# Editing a nanobody against a multiubiquitin domain-containing protein

The starting design is a nanobody modelled against a multiubiquitin domain-containing protein from Actinomycetes, possibly just one domain of it.

Target: MTATASTVKGKPNTVINIHINDEHYKVTRGAMTGAELAQLAGVPVGNQLFLEVPGAGDDRPIAPAETVELKSGMRFYDVPVGNLG

Starting design: QVQLQESGGGLVQAGGSLRLSCAASGTLFSDNAMGWYRQAPGKEREFVATILKGGYALYADSVKGRFTISRDNAKNTVYLQMNSLKPEDTAVYYCAVIEIGGPTEIYWGQGTQVTVSS

This is the structural model for those sequences.
Amino acid sequence: MTATASTVKGKPNTVINIHINDEHYKVTRGAMTGAELAQLAGVPVGNQLFLEVPGAGDDRPIAPAETVELKSGMRFYDVPVGNLG
Amino acid sequence: QVQLQESGGGLVQAGGSLRLSCAASGTLFSDNAMGWYRQAPGKEREFVATILKGGYALYADSVKGRFTISRDNAKNTVYLQMNSLKPEDTAVYYCAVIEIGGPTEIYWGQGTQVTVSS
Repeated sequence: MTATASTVKGKPNTVINIHINDEHYKVTRGAMTGAELAQLAGVPVGNQLFLEVPGAGDDRPIAPAETVELKSGMRFYDVPVGNLG
Repeated sequence: QVQLQESGGGLVQAGGSLRLSCAASGTLFSDNAMGWYRQAPGKEREFVATILKGGYALYADSVKGRFTISRDNAKNTVYLQMNSLKPEDTAVYYCAVIEIGGPTEIYWGQGTQVTVSS
């Protein structure tokens, strides 16, 4: 009996264009966790990551373990929330 | 340049309340977070609370349920309502403005002393 493995949906030939802290990133993955996004941008994992939500409402907080389905045009930023030296 | 003016610190009995204010003036980034950090003697400056322009607030575990952060975007002013104060809340409280949408920069106020006596 072969166990069914989870697969990442879509092996894209498609480039997804996102911004983190106003820096542009080209990725070919369809999803990344908050921790992976922080690592991609070289920011502390302990900082709170946000996905910008257009309009007057609050931006979406992204937990380190939370998987984000990526789409081109998404913009992320981090906010320091730890002790500072 | 951003200039930060804190007010509202002082001496208070344990169980009491204080409200801190911090007005930001000068050149401000269109998108920012405002917040409070604190530093007790001999300790690192620690995160207390931060609030985004839309009102989303983040708190250190040690203050959740006792402190409430709010902001008035028209006045570029952040507030910290501190209830149920404990002696361990004694520190210099620093206002902070955190730039969003560029390199992360934190601008600090001069600090205001909060002393909680038992």

Numbering runs sequentially along each chain, without an antibody scheme. The binder's framework residues Tyr37, Arg45, Glu46, Phe47 and Trp108 meet the target's tail, from Pro80 to Leu84. CDR2 lies against target Gln48, Phe50, Asp58 and Pro61, while CDR3 touches target Tyr77 and Pro80.

All structures and outcomes here are computed, not measured. Each candidate makes one edit to the reference, the best binder so far.

## 1. Pro103Arg

Does Pro103Arg make the modelled binder less sticky?

Prediction: No, about equally sticky. Neither residue makes steady target contact from this CDR3 position, which probably explains the tolerance. The reference stays.

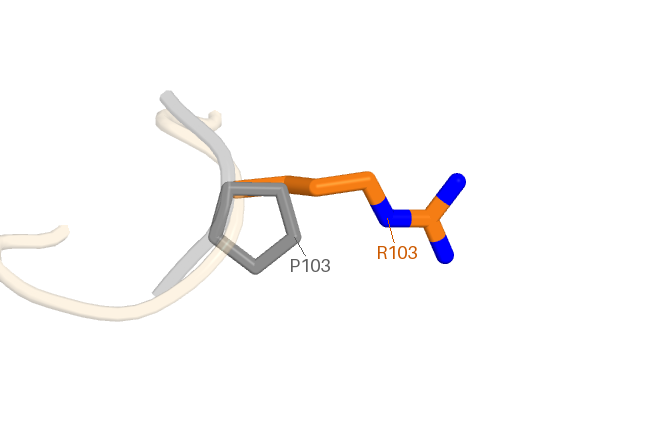
Pro103Arg, with the old side chain gray and the new orange; target residues, blue in close-ups, are too distant to appear. Dashes in these pictures mark polar contacts in a single prediction; the discussion ignores those that don't recur across predictions.

## 2. Ile98Thr

Suppose Ile98Thr is present. Is a poorer binder expected?

Prediction: No, about as good as before, so the reference stands. Both side chains rest against target Pro80, suggesting that this CDR3 contact tolerates a smaller, more polar residue.

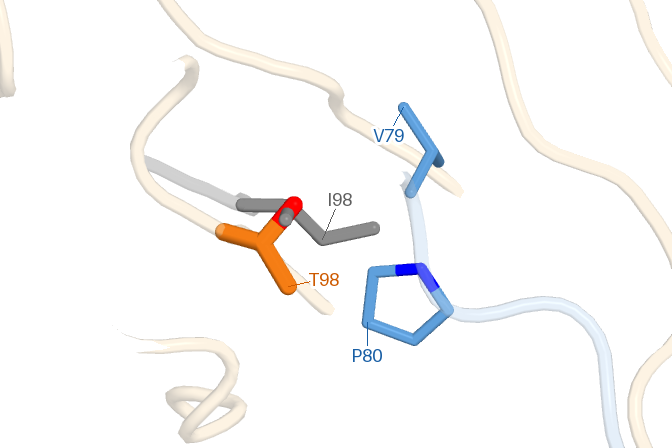
Ile98Thr with target Val79 and Pro80.

## 3. Tyr56His

Could Tyr56His tighten the predicted hold?

Prediction: No, the hold loosens, and tyrosine stays. In CDR2, it lies against target Phe50, Asp58 and Pro61, and its backbone hydrogen-bonds to Asp58. The histidine variant cannot be placed reliably. Its smaller, more polar ring may cover this largely nonpolar patch less well.

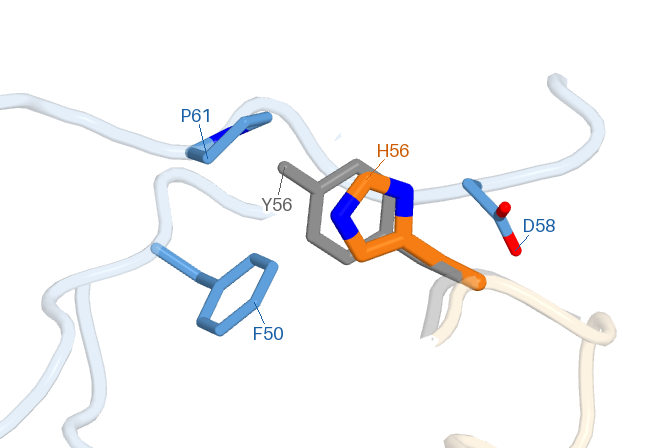
Tyr56His with target Phe50, Asp58 and Pro61.

## 4. Gly102Gln

With Gly102Gln, is the modelled binder less sticky?

Prediction: Yes, less sticky, and the edit is dropped. This CDR3 glycine only grazes target Asn21 and Asp22. The variant's placement is uncertain, but there may be little room for a side chain.

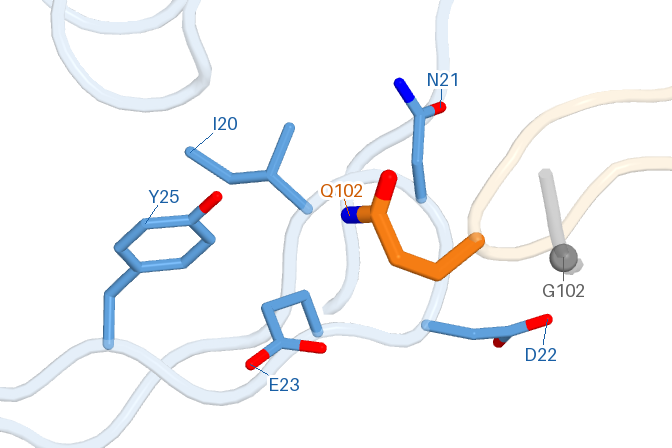
Gly102Gln with target Asn21, Asp22 and their neighbours.

## 5. Gly102Leu

Suppose the edit is Gly102Leu. Is a poorer binder expected?

Prediction: Yes, a far poorer one, so glycine stays. Its light touch on target Asn21 and Asp22 gives way to an unreliable model of the complex. Leucine's greasy bulk plausibly suits this polar turn badly.

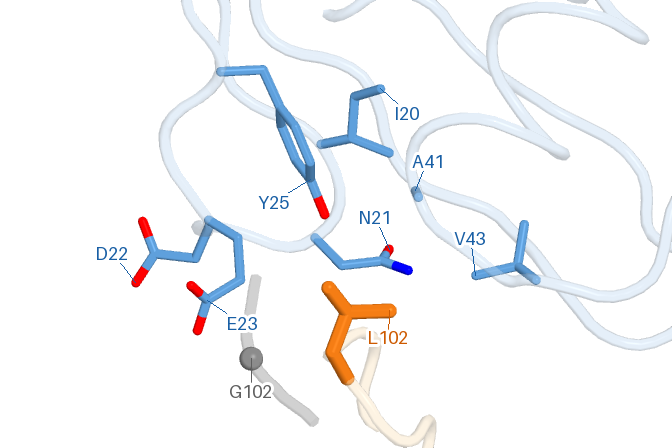
Gly102Leu laid onto the reference's pose, with target Asn21, Asp22 and their neighbours.

## 6. Gly102Thr

Could Gly102Thr give a tighter computed hold?

Prediction: No, a looser one, and glycine again remains beside target Asn21 and Asp22. No trustworthy arrangement emerges for this variant either. Three different side chains all do worse, suggesting that the loop needs glycine's small size or backbone freedom.

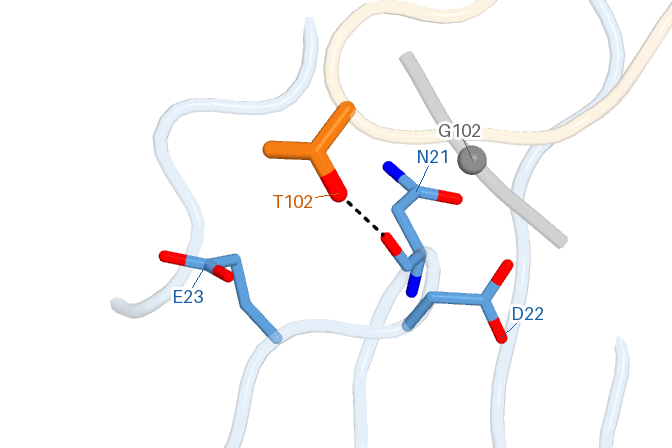
Gly102Thr with target Asn21, Asp22 and Glu23.

## 7. Gly55Lys

Does Gly55Lys reduce the predicted stickiness?

Prediction: No, it is much the same, and the reference is unchanged. This CDR2 position hydrogen-bonds to target Asp58 through its backbone, which lysine does too. The added positive charge forms no salt bridge.

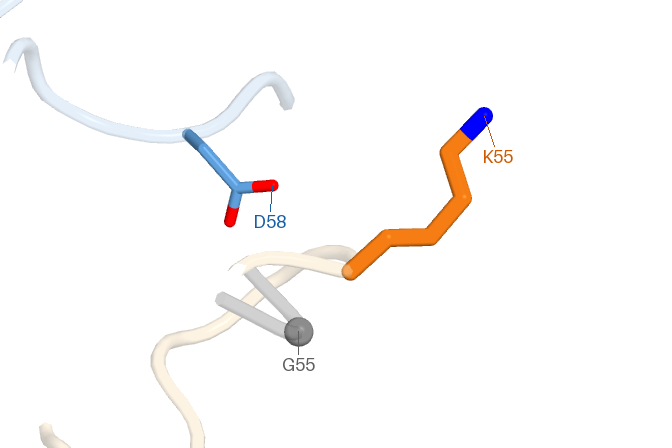
Gly55Lys with target Asp58.

## 8. Leu58Thr

Suppose Leu58Thr is made. Is the modelled binder poorer?

Prediction: Yes, poorer, so leucine is retained. It sits in CDR2 against target Gln48 and Phe50, whereas the variant has no dependable placement. Shorter, polar threonine probably covers that surface less well.

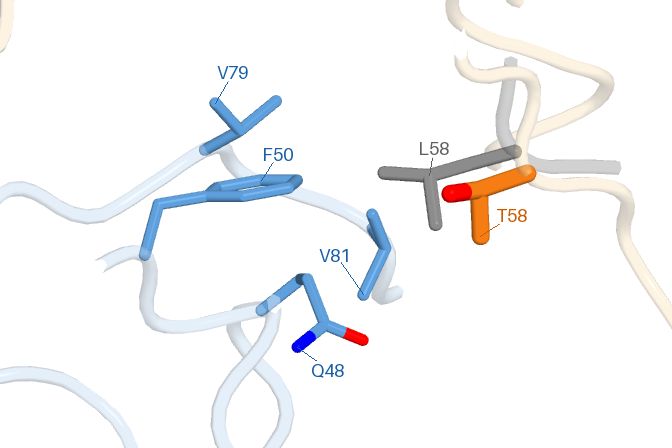
Leu58Thr with target Gln48, Phe50, Val79 and Val81.

## 9. Thr104Ser

Could Thr104Ser tighten the predicted hold?

Prediction: No, the hold stays similar, and the edit is set aside. In CDR3, threonine leans on target Pro80, while serine, a methyl group smaller, merely brushes target Asp78. That methyl seems dispensable here.

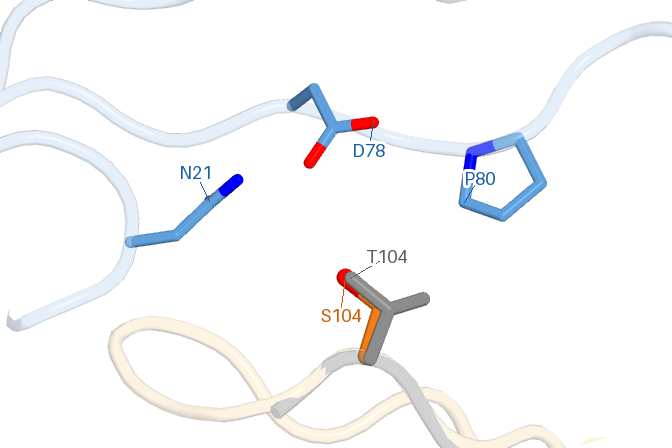
Thr104Ser with target Asn21, Asp78 and Pro80.

## 10. Thr50Leu

With Thr50Leu, is the modelled binder less sticky?

Prediction: No, far stickier, and this candidate becomes the reference. Threonine in CDR2 scarcely reaches target Val79, but the longer, nonpolar leucine settles against it, probably filling a hydrophobic gap.

The framework also engages the target's tail more fully. Binder Tyr37 and Arg45 gain packing against target Pro80 and Leu84, respectively, and binder Phe47 forms a backbone-to-backbone hydrogen bond with target Gly82.

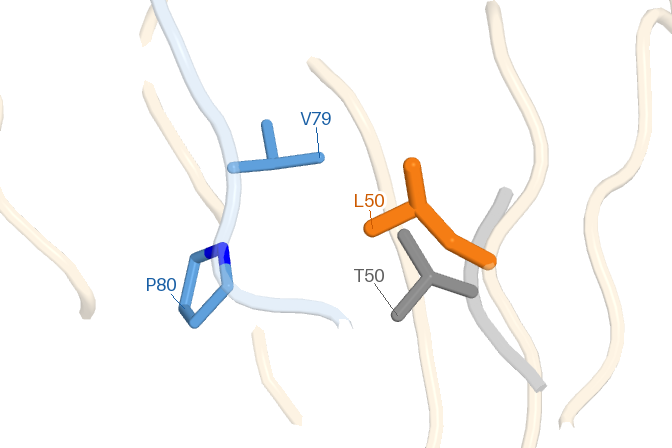
Thr50Leu with target Val79 and Pro80.

## 11. Gly101Arg

Suppose Gly101Arg is added. Is a poorer binder expected?

Prediction: No, about as good, and the reference stands. This CDR3 glycine skims target Asp22, Glu52 and Arg75, whereas arginine makes salt bridges with target Glu52 and Asp59. The cost of stripping water from these charges may cancel the benefit, as may binder Leu58 losing contact with target Phe50.

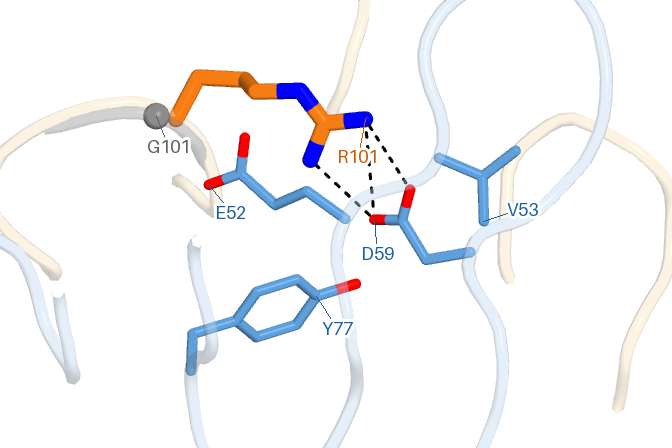
Gly101Arg with target Glu52, Val53, Asp59 and Tyr77.

## 12. Pro103Arg

Could Pro103Arg tighten the computed hold with binder Leu50 in place?

Prediction: No, it remains similar, so proline stays. Proline now rests on target Asp22, which arginine hardly touches despite their opposite charges. Binder Thr104 also loses its hydrogen bond to target Asn21, apparently at little cost.

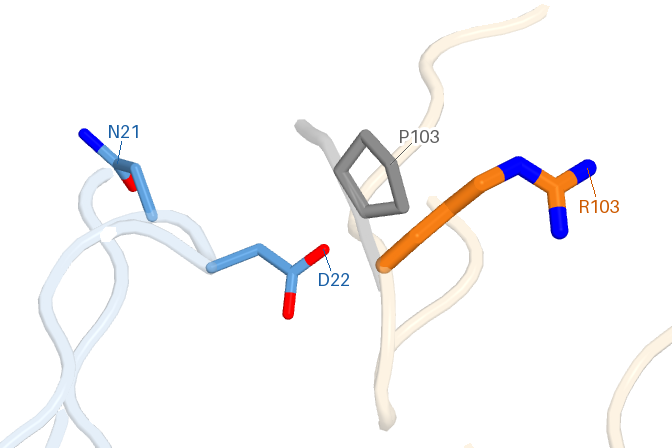
Pro103Arg with target Asn21 and Asp22.

## 13. Gly54Ser

Does Gly54Ser leave the modelled binder less sticky?

Prediction: Yes, less sticky, and the edit is discarded. This CDR2 glycine hydrogen-bonds to target Asp58 through its backbone. Serine both hydrogen-bonds to and presses against that aspartate, but the three framework contacts gained with Thr50Leu disappear, which may outweigh any local gain.

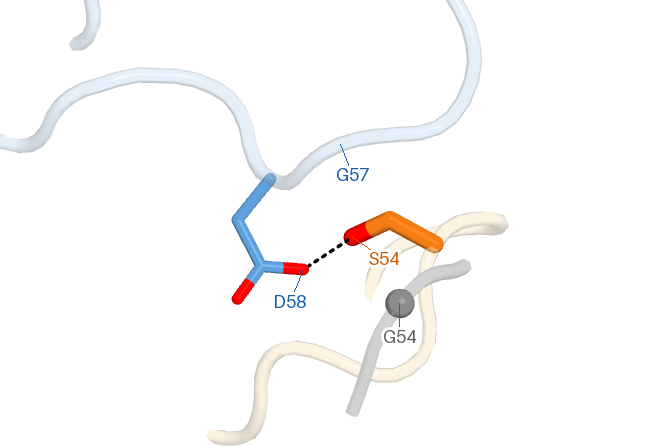
Gly54Ser with target Gly57 and Asp58.

## 14. Gly54His

Suppose Gly54His is present. Is the predicted binder poorer?

Prediction: Yes, poorer, so glycine remains. Histidine trades the bond to target Asp58 for packing against target Ala56 and a hydrogen bond to its backbone. The same three framework contacts vanish, suggesting that a side chain here shifts how the whole binder sits.

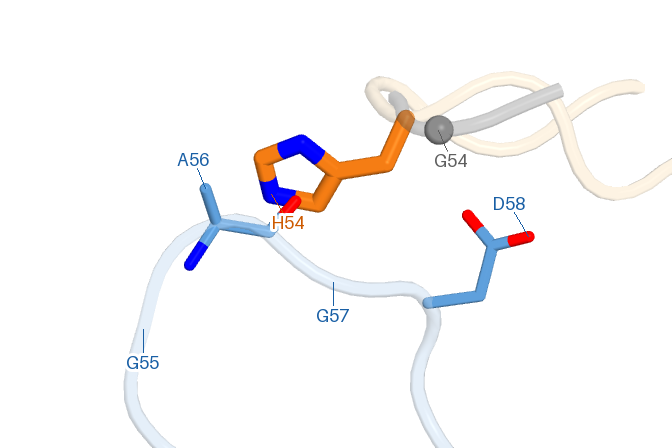
Gly54His with target Gly55, Ala56, Gly57 and Asp58.

## 15. Ala33Pro

Could Ala33Pro give a tighter predicted hold?

Prediction: Yes, a tighter one, and the edit joins Thr50Leu in the reference. Alanine in CDR1 has no lasting target contact, whereas proline lies against target Tyr77, the kind of aromatic partner its ring suits. Binder Leu50 also reaches target Phe50, and binder Asp31 is no longer near target Glu52 and Asp59, which may ease repulsion between negative charges.

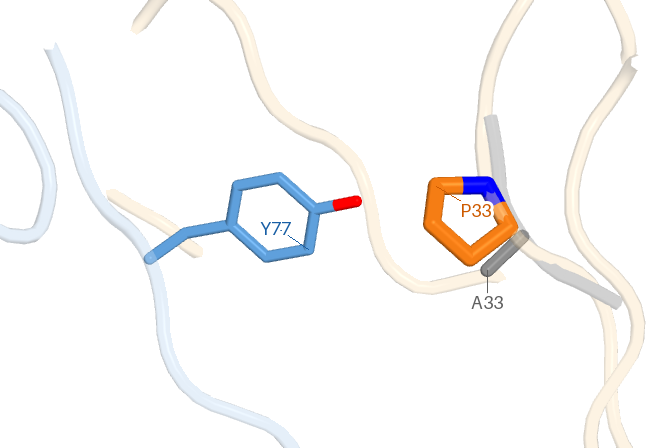
Ala33Pro with target Tyr77.

## 16. Ile100Phe

With Ile100Phe, is the modelled binder less sticky?

Prediction: Yes, far less sticky, so isoleucine stays. Phenylalanine keeps this CDR3 position's contact with target Tyr77 and adds target Glu52, but binder Pro33 loses its place on the tyrosine. Crowding is plausible, though the contacts alone do not explain so large a drop.

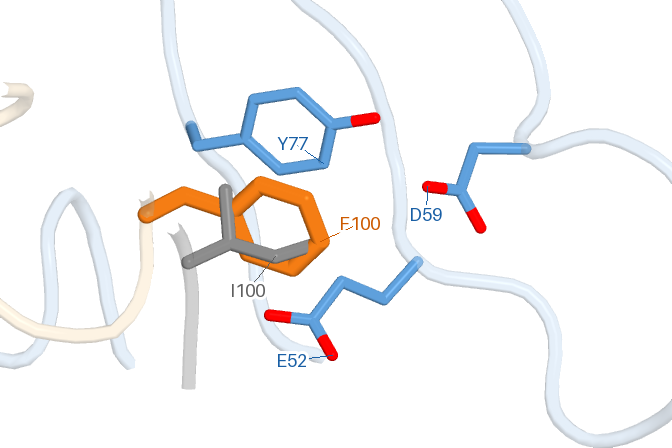
Ile100Phe with target Glu52, Asp59 and Tyr77.

## What this target wants

The best design carries Thr50Leu and Ala33Pro. It is predicted to bind far better than the start, with moderate confidence in its modelled interface.

Final design: QVQLQESGGGLVQAGGSLRLSCAASGTLFSDNPMGWYRQAPGKEREFVALILKGGYALYADSVKGRFTISRDNAKNTVYLQMNSLKPEDTAVYYCAVIEIGGPTEIYWGQGTQVTVSS

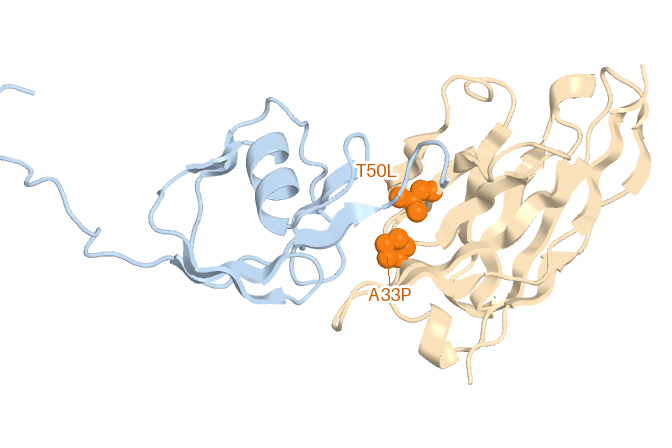
The final complex, with the target pale blue, the binder pale orange, and binder Pro33 and Leu50 as orange spheres.

The predictions favor well-fitted nonpolar side chains over target Phe50, Tyr77 and Val79. On the binder, that means leucine at 50, proline at 33, tyrosine at 56 and isoleucine at 100, with leucine at 58 beside target Gln48. They also favor keeping binder Tyr37, Arg45, Phe47 and Trp108 against the target's tail, although no edit tests these directly.

Added positive charge at binder positions 55, 101 or 103 brings no predicted gain, even when salt bridges form. The predictions argue against replacing binder Gly54 or Gly102, putting smaller, more polar residues at 56 or 58, or placing a bulky ring at 100.